# A nanobody against a DUF4416 family protein, swap by swap

The surface this nanobody covers is a mostly helical face of its target, a DUF4416 family protein from Aquificota. Phenylalanines, histidines and a methionine lie among lysines there, with neighbouring strand and loop residues completing the site.

Target sequence: MKSLLLFALMWKDKENLEKVENHLKKFYGQFLIETAPFELPYSKYYFEEMGYPLFKKFVAVNYLTTHLNLANIKKHCMFIEDKYRNNRNRTVNIDPILVDEEKVLVATKKYRGNRIQIDKDIFVEIELWYHDKEFKSFLWTYLDYKENTEFFKKARKLLKKLKKEGKTS

Starting nanobody: EVQLVESGGGLVQPGGSLRLSCAASGRASSIFLVGWFRQAPGQEREFVALIVSFLGKTDYSDSAKGRFTISRDNAKNTVYLQMNSLKPEDTGVYFCAANLYDGEAGPYWGQGTQVTVSS

The predicted pose of the binder on its target:
Amino acid sequence: MKSLLLFALMWKDKENLEKVENHLKKFYGQFLIETAPFELPYSKYYFEEMGYPLFKKFVAVNYLTTHLNLANIKKHCMFIEDKYRNNRNRTVNIDPILVDEEKVLVATKKYRGNRIQIDKDIFVEIELWYHDKEFKSFLWTYLDYKENTEFFKKARKLLKKLKKEGKTS
Amino acid sequence: EVQLVESGGGLVQPGGSLRLSCAASGRASSIFLVGWFRQAPGQEREFVALIVSFLGKTDYSDSAKGRFTISRDNAKNTVYLQMNSLKPEDTGVYFCAANLYDGEAGPYWGQGTQVTVSS
């Protein structure tokens, strides 16, 4: 089962964002679609580490993978974050996302009861579920995912197109 | 868990070469990501080179590009950093760091090996 790789990128420092984007493109391929940047609403967790204001966007990458690889991609994202820390604080946060035909998944290090362990200290959370031609949210779905369901629908269509192209080659 | 031991550091003249080794033991066959970092006295640790096994790709800092090559010998569970055309600015302690499949999100670190480039 193949999924499309996406990233949620959050930054204060645009210079470091550009370096992170270049790294991700080198390793995973070109960005196919992305949202416009939006300002992150209040988050005690992120604002205390990274400062204020913070900006975020979603990007879809020309890379197909499986759910089995999500934890490894998360570890790579954390390695990239560590490369660009300032005084022990992240300057860019990178969350890997997988979109398959049925759902949107994100990797996280924090446990909650709705999260499934996929490695020693890495968990997966379903953010959106595709039902009745729409991505539906759950009680726990992050606000920015709820506000960008149309983008995730575009990513789902891209996944389907890329899967067809792989079958004909 | 994994243990990393760096070796191959030493004193070398400008323009010279060294090959660093990062030997892994324990769950070494599970390593998929290895990086080299260096730290000069009074400075923050800085990125040098990276290899990601499941992507088959490497990356280098601007200062390392064209002079340094990271490589992996899976049979020996060892990652190398070939350093050519060494400059005094390359002086520092070099550390390897590794991530495992089926392990903690943060990397395991080696103890470091000293590289001194001096005429």

At the start, the binder's CDR2 loop sits around target Phe27, while CDR1 and two framework phenylalanines meet target Phe79. CDR3 runs past target Asn72, Lys75 and Met78 toward the stretch from Asp119 to Ile122.

Every structure and outcome here is computed, and none is measured. Each step makes one or two swaps in the working design, the best binder so far, and is judged against it.

## Step 1: Asn99Ser and Gly106Tyr

With Asn99Ser and Gly106Tyr in CDR3, the modelled interface improves. Binder Gly106 only grazes target Met78, whereas the tyrosine rests against both Met78 and Lys109. Position 99 stays marginal, keeping a faint touch on target Phe79 and losing one on Lys75. Binder Pro107 also takes over from Phe47 against target Phe79.

A ring covering methionine and the hydrocarbon part of lysine is a plausible source of the gain, though the swaps are not tested apart. Both enter the working design.

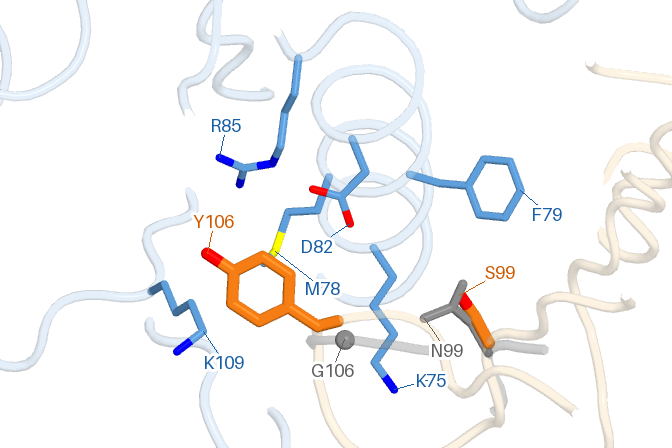
Gly106Tyr and Asn99Ser, with old side chains gray, new ones orange and target residues, including Lys75, Met78, Phe79 and Lys109, blue. Each close-up shows one of several predicted models, with close polar atoms joined by dashes; the discussion ignores those that don't recur across predictions.

## Step 2: Asp102Arg

Asp102Arg reverses a charge in CDR3, and the modelled interface deteriorates sharply. The aspartate lies near the like charge of target Asp119, so arginine looks like a natural partner, yet the variant cannot be placed reliably on the target. Its long side chain may not fit the loop, or may be repelled by target Lys75 and Lys120. The swap is dropped.

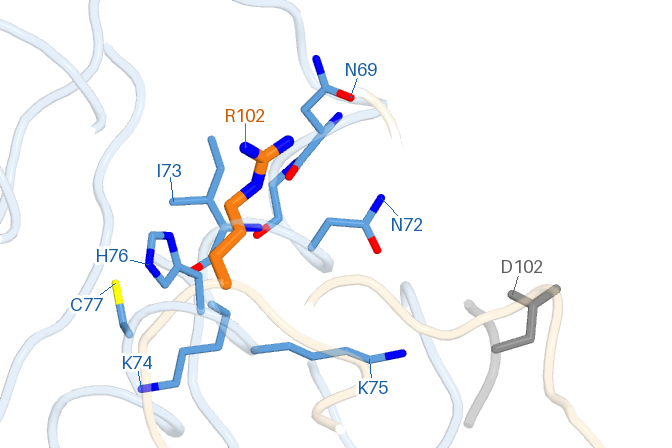
Asp102Arg laid onto the earlier design's pose, with target residues including Asn72, Lys75 and His76.

## Step 3: Leu100Ile and Tyr101Lys

The CDR3 pair Leu100Ile and Tyr101Lys makes the modelled interface deteriorate. Position 100 keeps its backbone hydrogen bond to target Lys75. Binder Tyr101, however, lies against target Asn72, and the lysine replacing it finds no lasting partner. A new contact between binder Leu33 and target Lys75 does not compensate. Losing the ring is the likelier cost, although the branched isoleucine could contribute. Neither swap is kept.

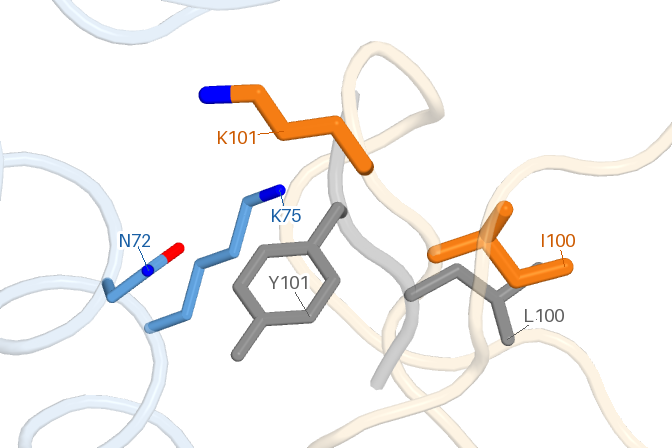
Leu100Ile and Tyr101Lys beside target Asn72 and Lys75.

## Step 4: Gly35Leu

After Gly35Leu in CDR1, the modelled interface deteriorates badly. Glycine just brushes target Phe79, which might suggest a gap to fill, but with leucine the prediction settles on no trustworthy arrangement. Binder Leu33 and Phe37 already press on that ring, so there may be no room for a bulky side chain between them. Gly35 stays.

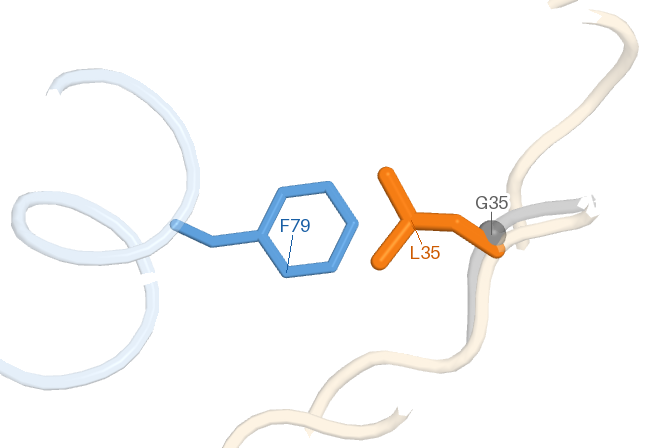
Gly35Leu superimposed on the earlier design's pose, with target Phe79.

## Step 5: Gly103Leu and Pro107Ala

Gly103Leu and Pro107Ala go into CDR3 together, and the modelled interface deteriorates. The glycine's backbone hydrogen bond to target Lys75 disappears, as does the proline's contact with target Phe79, and neither replacement engages steadily.

The binder also shifts. Its Phe32 trades target Asn72 for Phe79 and its Tyr101 reaches target Lys75 and Lys120, while its Leu33 leaves target His76 and its Phe37 leaves target Phe79. Glycine and proline both influence loop shape, so an altered CDR3 conformation is a reasonable guess. The working design is unchanged.

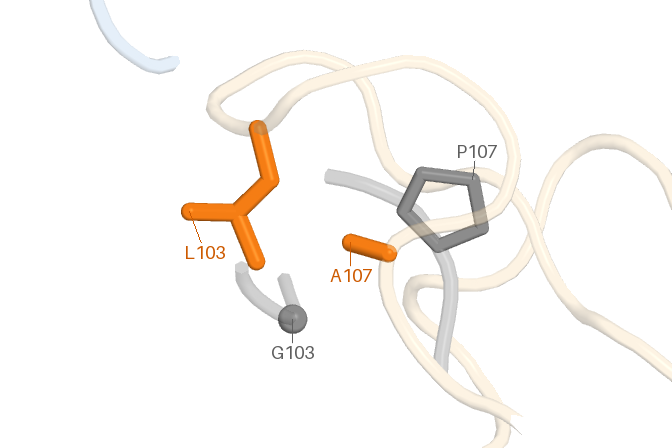
Gly103Leu and Pro107Ala, with the old binder laid onto the new pose and no target residue near enough to draw.

## Step 6: Asp102Gly

Asp102Gly removes a CDR3 side chain, and the modelled interface improves. The aspartate's negative charge no longer sits beside target Asp119, and glycine makes only glancing contact with target Lys75, Asp119 and Lys120. Relief of repulsion probably helps. Since arginine also removes the acid yet fares much worse, small size or backbone freedom seems to matter too. Gly102 is carried forward.

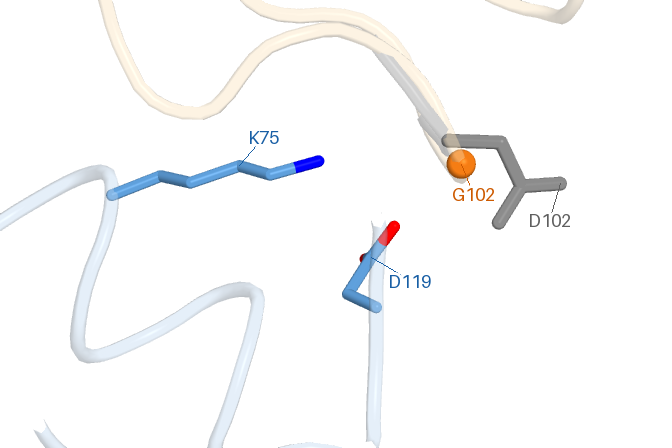
Asp102Gly with target Lys75 and Asp119.

## Step 7: Lys57Tyr and Gly103Tyr

Combining Lys57Tyr in CDR2 with Gly103Tyr in CDR3 causes a steep deterioration of the modelled interface. Binder Lys57 lies along target Phe27 and hydrogen-bonds to the backbone of Lys26 and Phe27, while binder Gly103 bonds through its backbone to target Lys75. The variant has no dependable placement, so its contacts cannot show which swap is responsible. As in step 5, enlarging position 103 accompanies a loss. Both swaps are discarded.

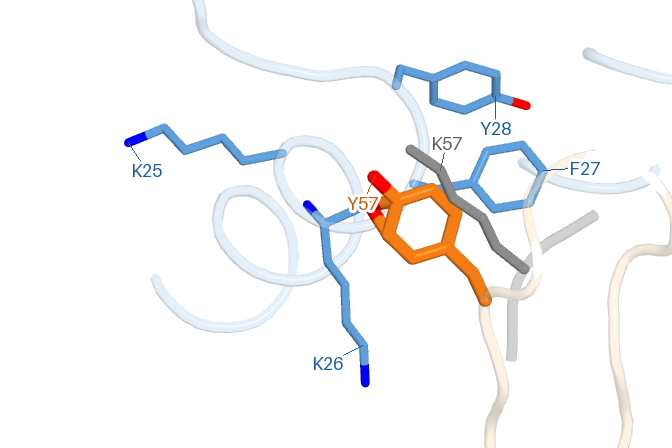
Lys57Tyr with target Lys25, Lys26, Phe27 and Tyr28.

## Step 8: Tyr101Arg and Ala105Ile

When CDR3 takes Tyr101Arg and Ala105Ile, the modelled interface deteriorates. Arginine merely skims target Asn69 and Asn72, where tyrosine sits firmly on Asn72. Isoleucine retains the alanine's contacts with target Met78, Lys109 and Ile122 and adds Asp121. Backbone hydrogen bonds form from binder Thr58 to target Lys26 and from binder Gly102 to target Asp119, and binder Tyr106 switches from packing to hydrogen bonding with target Lys109.

Added contacts thus do not guarantee a better design. The missing ring at 101 may outweigh them, echoing step 3, or isoleucine may crowd its site. The pair is set aside.

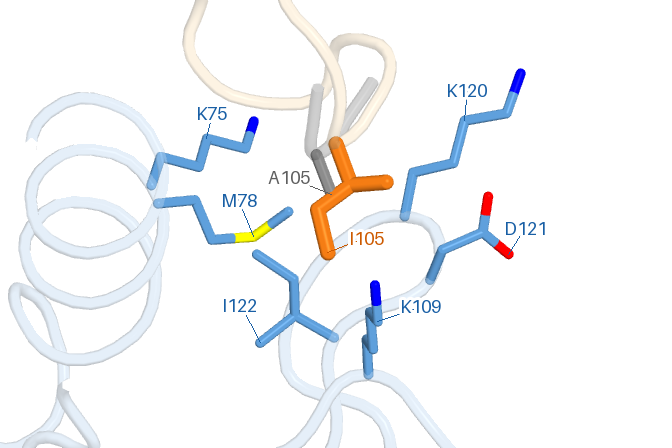
Ala105Ile among target residues including Met78, Lys109, Asp121 and Ile122.

## Step 9: Leu50Ile and Leu55Ser

Leu50Ile and Leu55Ser change two CDR2 leucines, and the modelled interface deteriorates severely. Binder Leu50 bridges target Phe27 and Phe79, and binder Leu55 nestles among target Phe27, Tyr28 and Tyr63. No convincing complex emerges for the variant. Serine is probably too small and polar for that aromatic cluster, though isoleucine's different branching may also hurt. Both leucines remain in the working design.

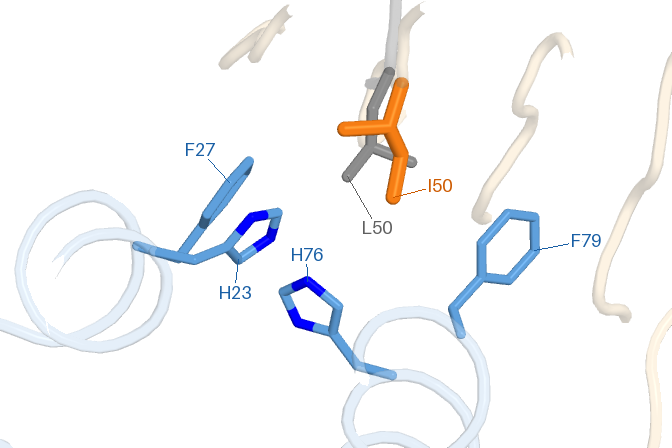
Leu50Ile with target His23, Phe27, His76 and Phe79.

## Step 10: Leu33Trp and Thr58Lys

With Leu33Trp in CDR1 and Thr58Lys in CDR2, the modelled interface deteriorates greatly. Binder Leu33 fits against target His76 and Phe79, while binder Thr58 lightly touches target Lys26 and Phe27. After the swaps, the binder's position is uncertain. Tryptophan may overfill the leucine's space, and lysine may bring positive charge too near target Lys26, but these effects cannot be separated. Neither swap goes forward.

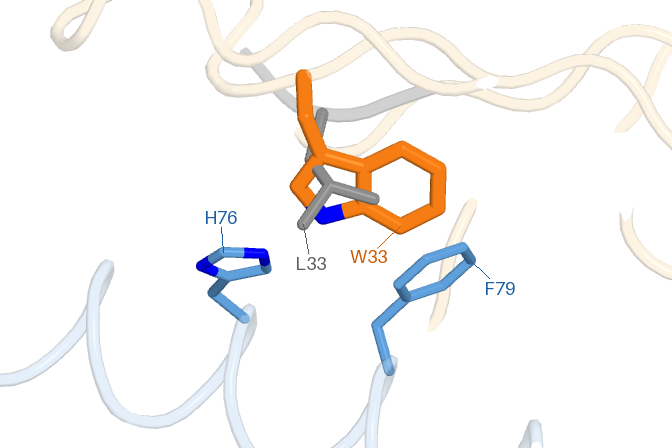
Leu33Trp next to target His76 and Phe79.

## Step 11: Leu55Glu

Leu55Glu alone, in CDR2, makes the modelled interface deteriorate sharply. Leucine's packing against target Phe27, Tyr28 and Tyr63 gives way to a complex that cannot be predicted with confidence. Burying a carboxylate among aromatic rings is generally costly, so this site appears to need a hydrophobic side chain, which also fits the serine result in step 9. Leu55 is retained.

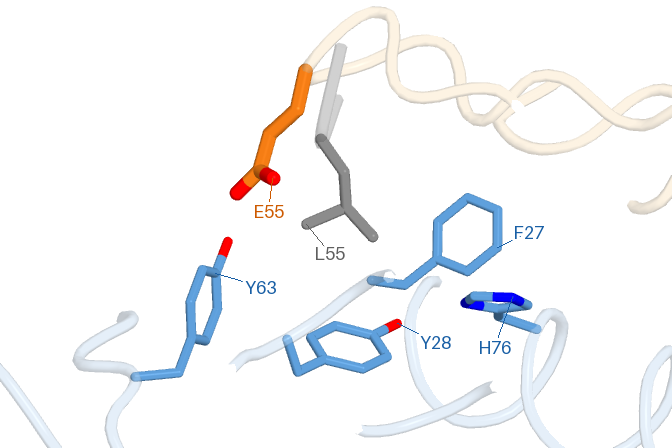
Leu55Glu overlaid on the earlier design's pose, with target Phe27, Tyr28, Tyr63 and His76.

## Step 12: Gly35Lys and Lys57Tyr

Pairing Gly35Lys in CDR1 with Lys57Tyr in CDR2 brings a large deterioration in the modelled interface. The swaps replace the glycine close to target Phe79 and the lysine that bonds to the backbone of target Lys26 and Phe27, and no reliable binding mode remains. Crowding at 35 would agree with step 4. Tyr57 has again come with another suspect swap, so its own effect is unknown. The working design stays as it is.

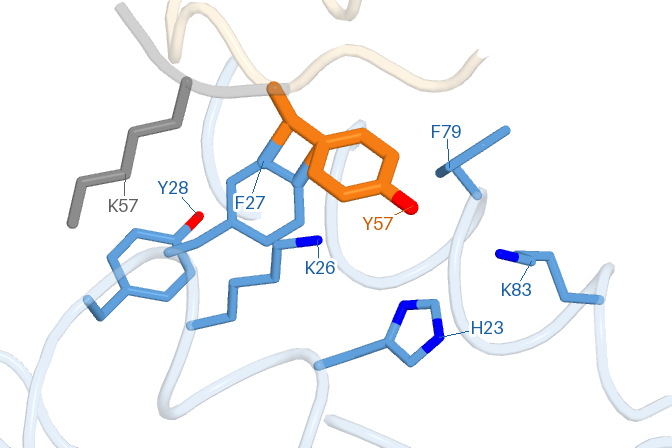
Lys57Tyr with target residues including His23, Lys26, Phe27 and Tyr28.

## Step 13: Leu50Tyr and Tyr101His

Leu50Tyr in CDR2 and Tyr101His in CDR3 together improve the modelled interface. Binder Tyr50 keeps the leucine's contacts with target Phe27 and Phe79, and also lies against target His23 and His76, hydrogen-bonding to both. Binder His101 stays on target Asn72 and adds a hydrogen bond to it.

Elsewhere, binder Phe47 meets target Phe79, binder Phe54 meets target Asn69, and the backbone of binder Thr58 bonds to target Lys26. Binder Lys57 loses its bond to the backbone of target Phe27, and binder Ala105 leaves target Ile122. Each new ring seems to suit a partly polar site by adding hydrogen bonding while preserving packing, though neither can take sole credit. Both join the working design.

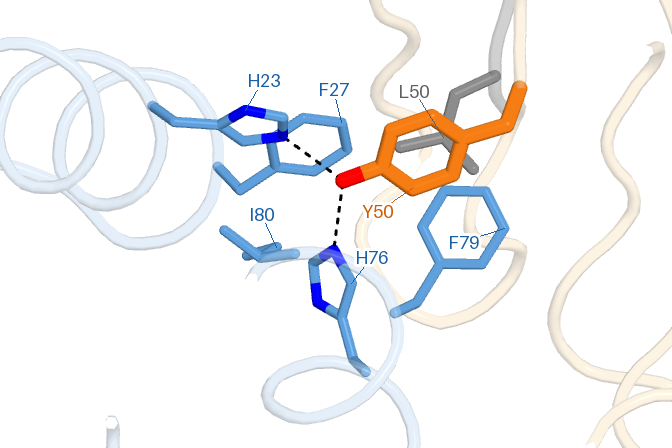
Leu50Tyr amid target His23, Phe27, His76, Phe79 and Ile80.

## Step 14: Tyr50Leu and Ser99Tyr

Under Tyr50Leu, a reversion in CDR2, and Ser99Tyr in CDR3, the modelled interface deteriorates heavily. Leucine still touches target Phe27 and Phe79 but gives up both histidines. Binder Ser99 has no stable contact, whereas Tyr99 reaches target Lys75, Met78 and Phe79.

Binder Lys57 regains its bond to the backbone of target Phe27, but binder Phe54, His101 and Ala105 lose their packing with target Asn69, Asn72 and Lys109, respectively. The lost histidine bonds and a disturbed CDR3 could both contribute. Neither swap is adopted.

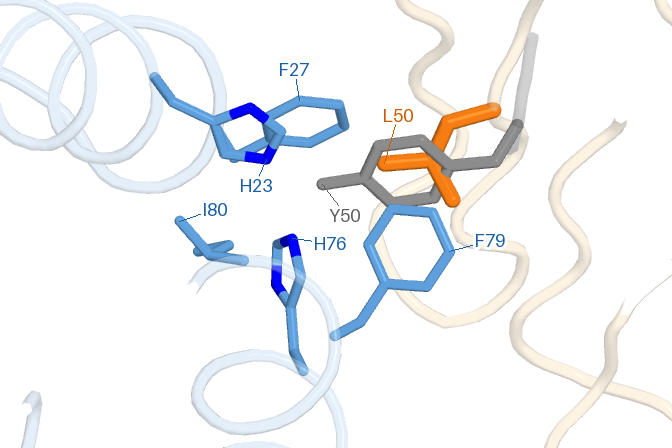
Tyr50Leu with target His23, Phe27, His76, Phe79 and Ile80.

## Step 15: Ser99Tyr and His101Tyr

Ser99Tyr now comes with the CDR3 reversion His101Tyr, and the modelled interface again deteriorates steeply. Binder Tyr99 leans on target Phe79, binder Tyr101 contacts target Asn72 without the hydrogen bond, and binder Ala105 parts from target Lys109. Because Tyr50 is present this time, suspicion grows that a large ring fits poorly at 99, although that swap is not isolated. The working design keeps Ser99 and His101.

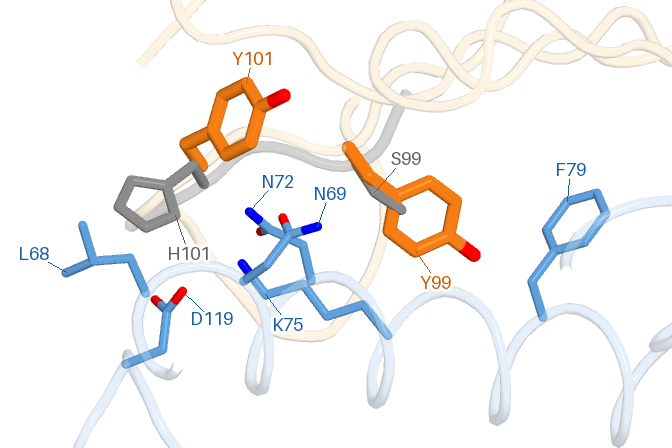
His101Tyr and Ser99Tyr with target residues including Asn72, Lys75 and Phe79.

## Step 16: Ala105Lys and Tyr106Arg

Ala105Lys and Tyr106Arg add positive charge to CDR3, and the modelled interface deteriorates. Lysine keeps the alanine's contact with target Met78 but exchanges Lys109 for Asp121. Arginine loses the tyrosine's packing on target Met78 and its hydrogen bond to Lys109, gaining nothing steady. Binder Phe54 also slips off target Asn69. Repulsion from target Lys109 and poorer coverage of the methionine are plausible causes. Both swaps are left out.

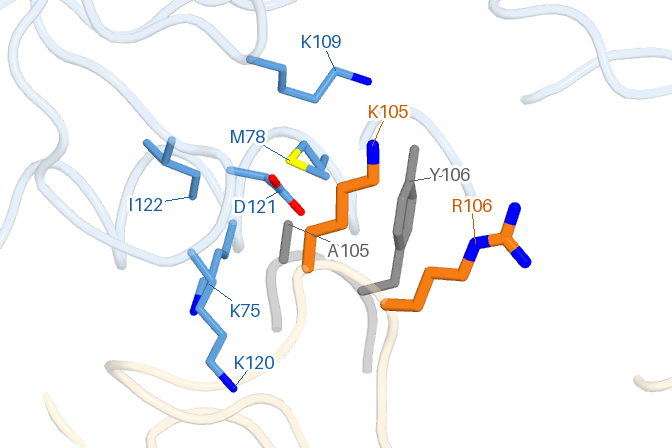
Ala105Lys and Tyr106Arg with target residues including Met78, Lys109 and Asp121.

## The resulting design

The best design comes from step 13 and carries Leu50Tyr, Asn99Ser, Tyr101His, Asp102Gly and Gly106Tyr. Its modelled interface is greatly improved over the start and is predicted with confidence.

Final nanobody: EVQLVESGGGLVQPGGSLRLSCAASGRASSIFLVGWFRQAPGQEREFVAYIVSFLGKTDYSDSAKGRFTISRDNAKNTVYLQMNSLKPEDTGVYFCAASLHGGEAYPYWGQGTQVTVSS

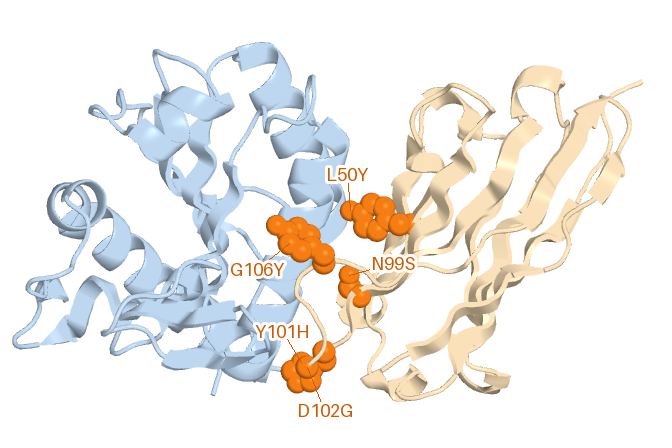
The whole final complex, with the target pale blue, the binder pale orange and side chains that differ from the start as orange spheres.

## What this target wants from a binder

The predictions favor hydrophobic coverage of target Phe27 and Phe79, supplied by binder Leu33, Phe37, Phe47, Val52 and Leu55. Among these, Leu55 has the most direct support. Binder position 50 spans both target rings, and tyrosine there also bonds to target His23 and His76. At the edges, binder Asp59 forms salt bridges with target Lys26 and Lys83, and binder Glu1 and Glu104 with target Lys120, though no step tests them.

In CDR3, the favored designs have a ring at 101 against target Asn72, with histidine in the best, and alanine at 105 and tyrosine at 106 beside target Met78 and Lys109. They keep binder position 99 small and have glycine at 102 and 103, as well as at 35 in CDR1.

Single swaps argue against leucine at binder position 35, glutamate at 55, and aspartate or arginine at 102. Paired swaps suggest, less firmly, avoiding large rings at 33, 57 and 99, bulk at 103, and lysine or arginine at 58, 101, 105 and 106.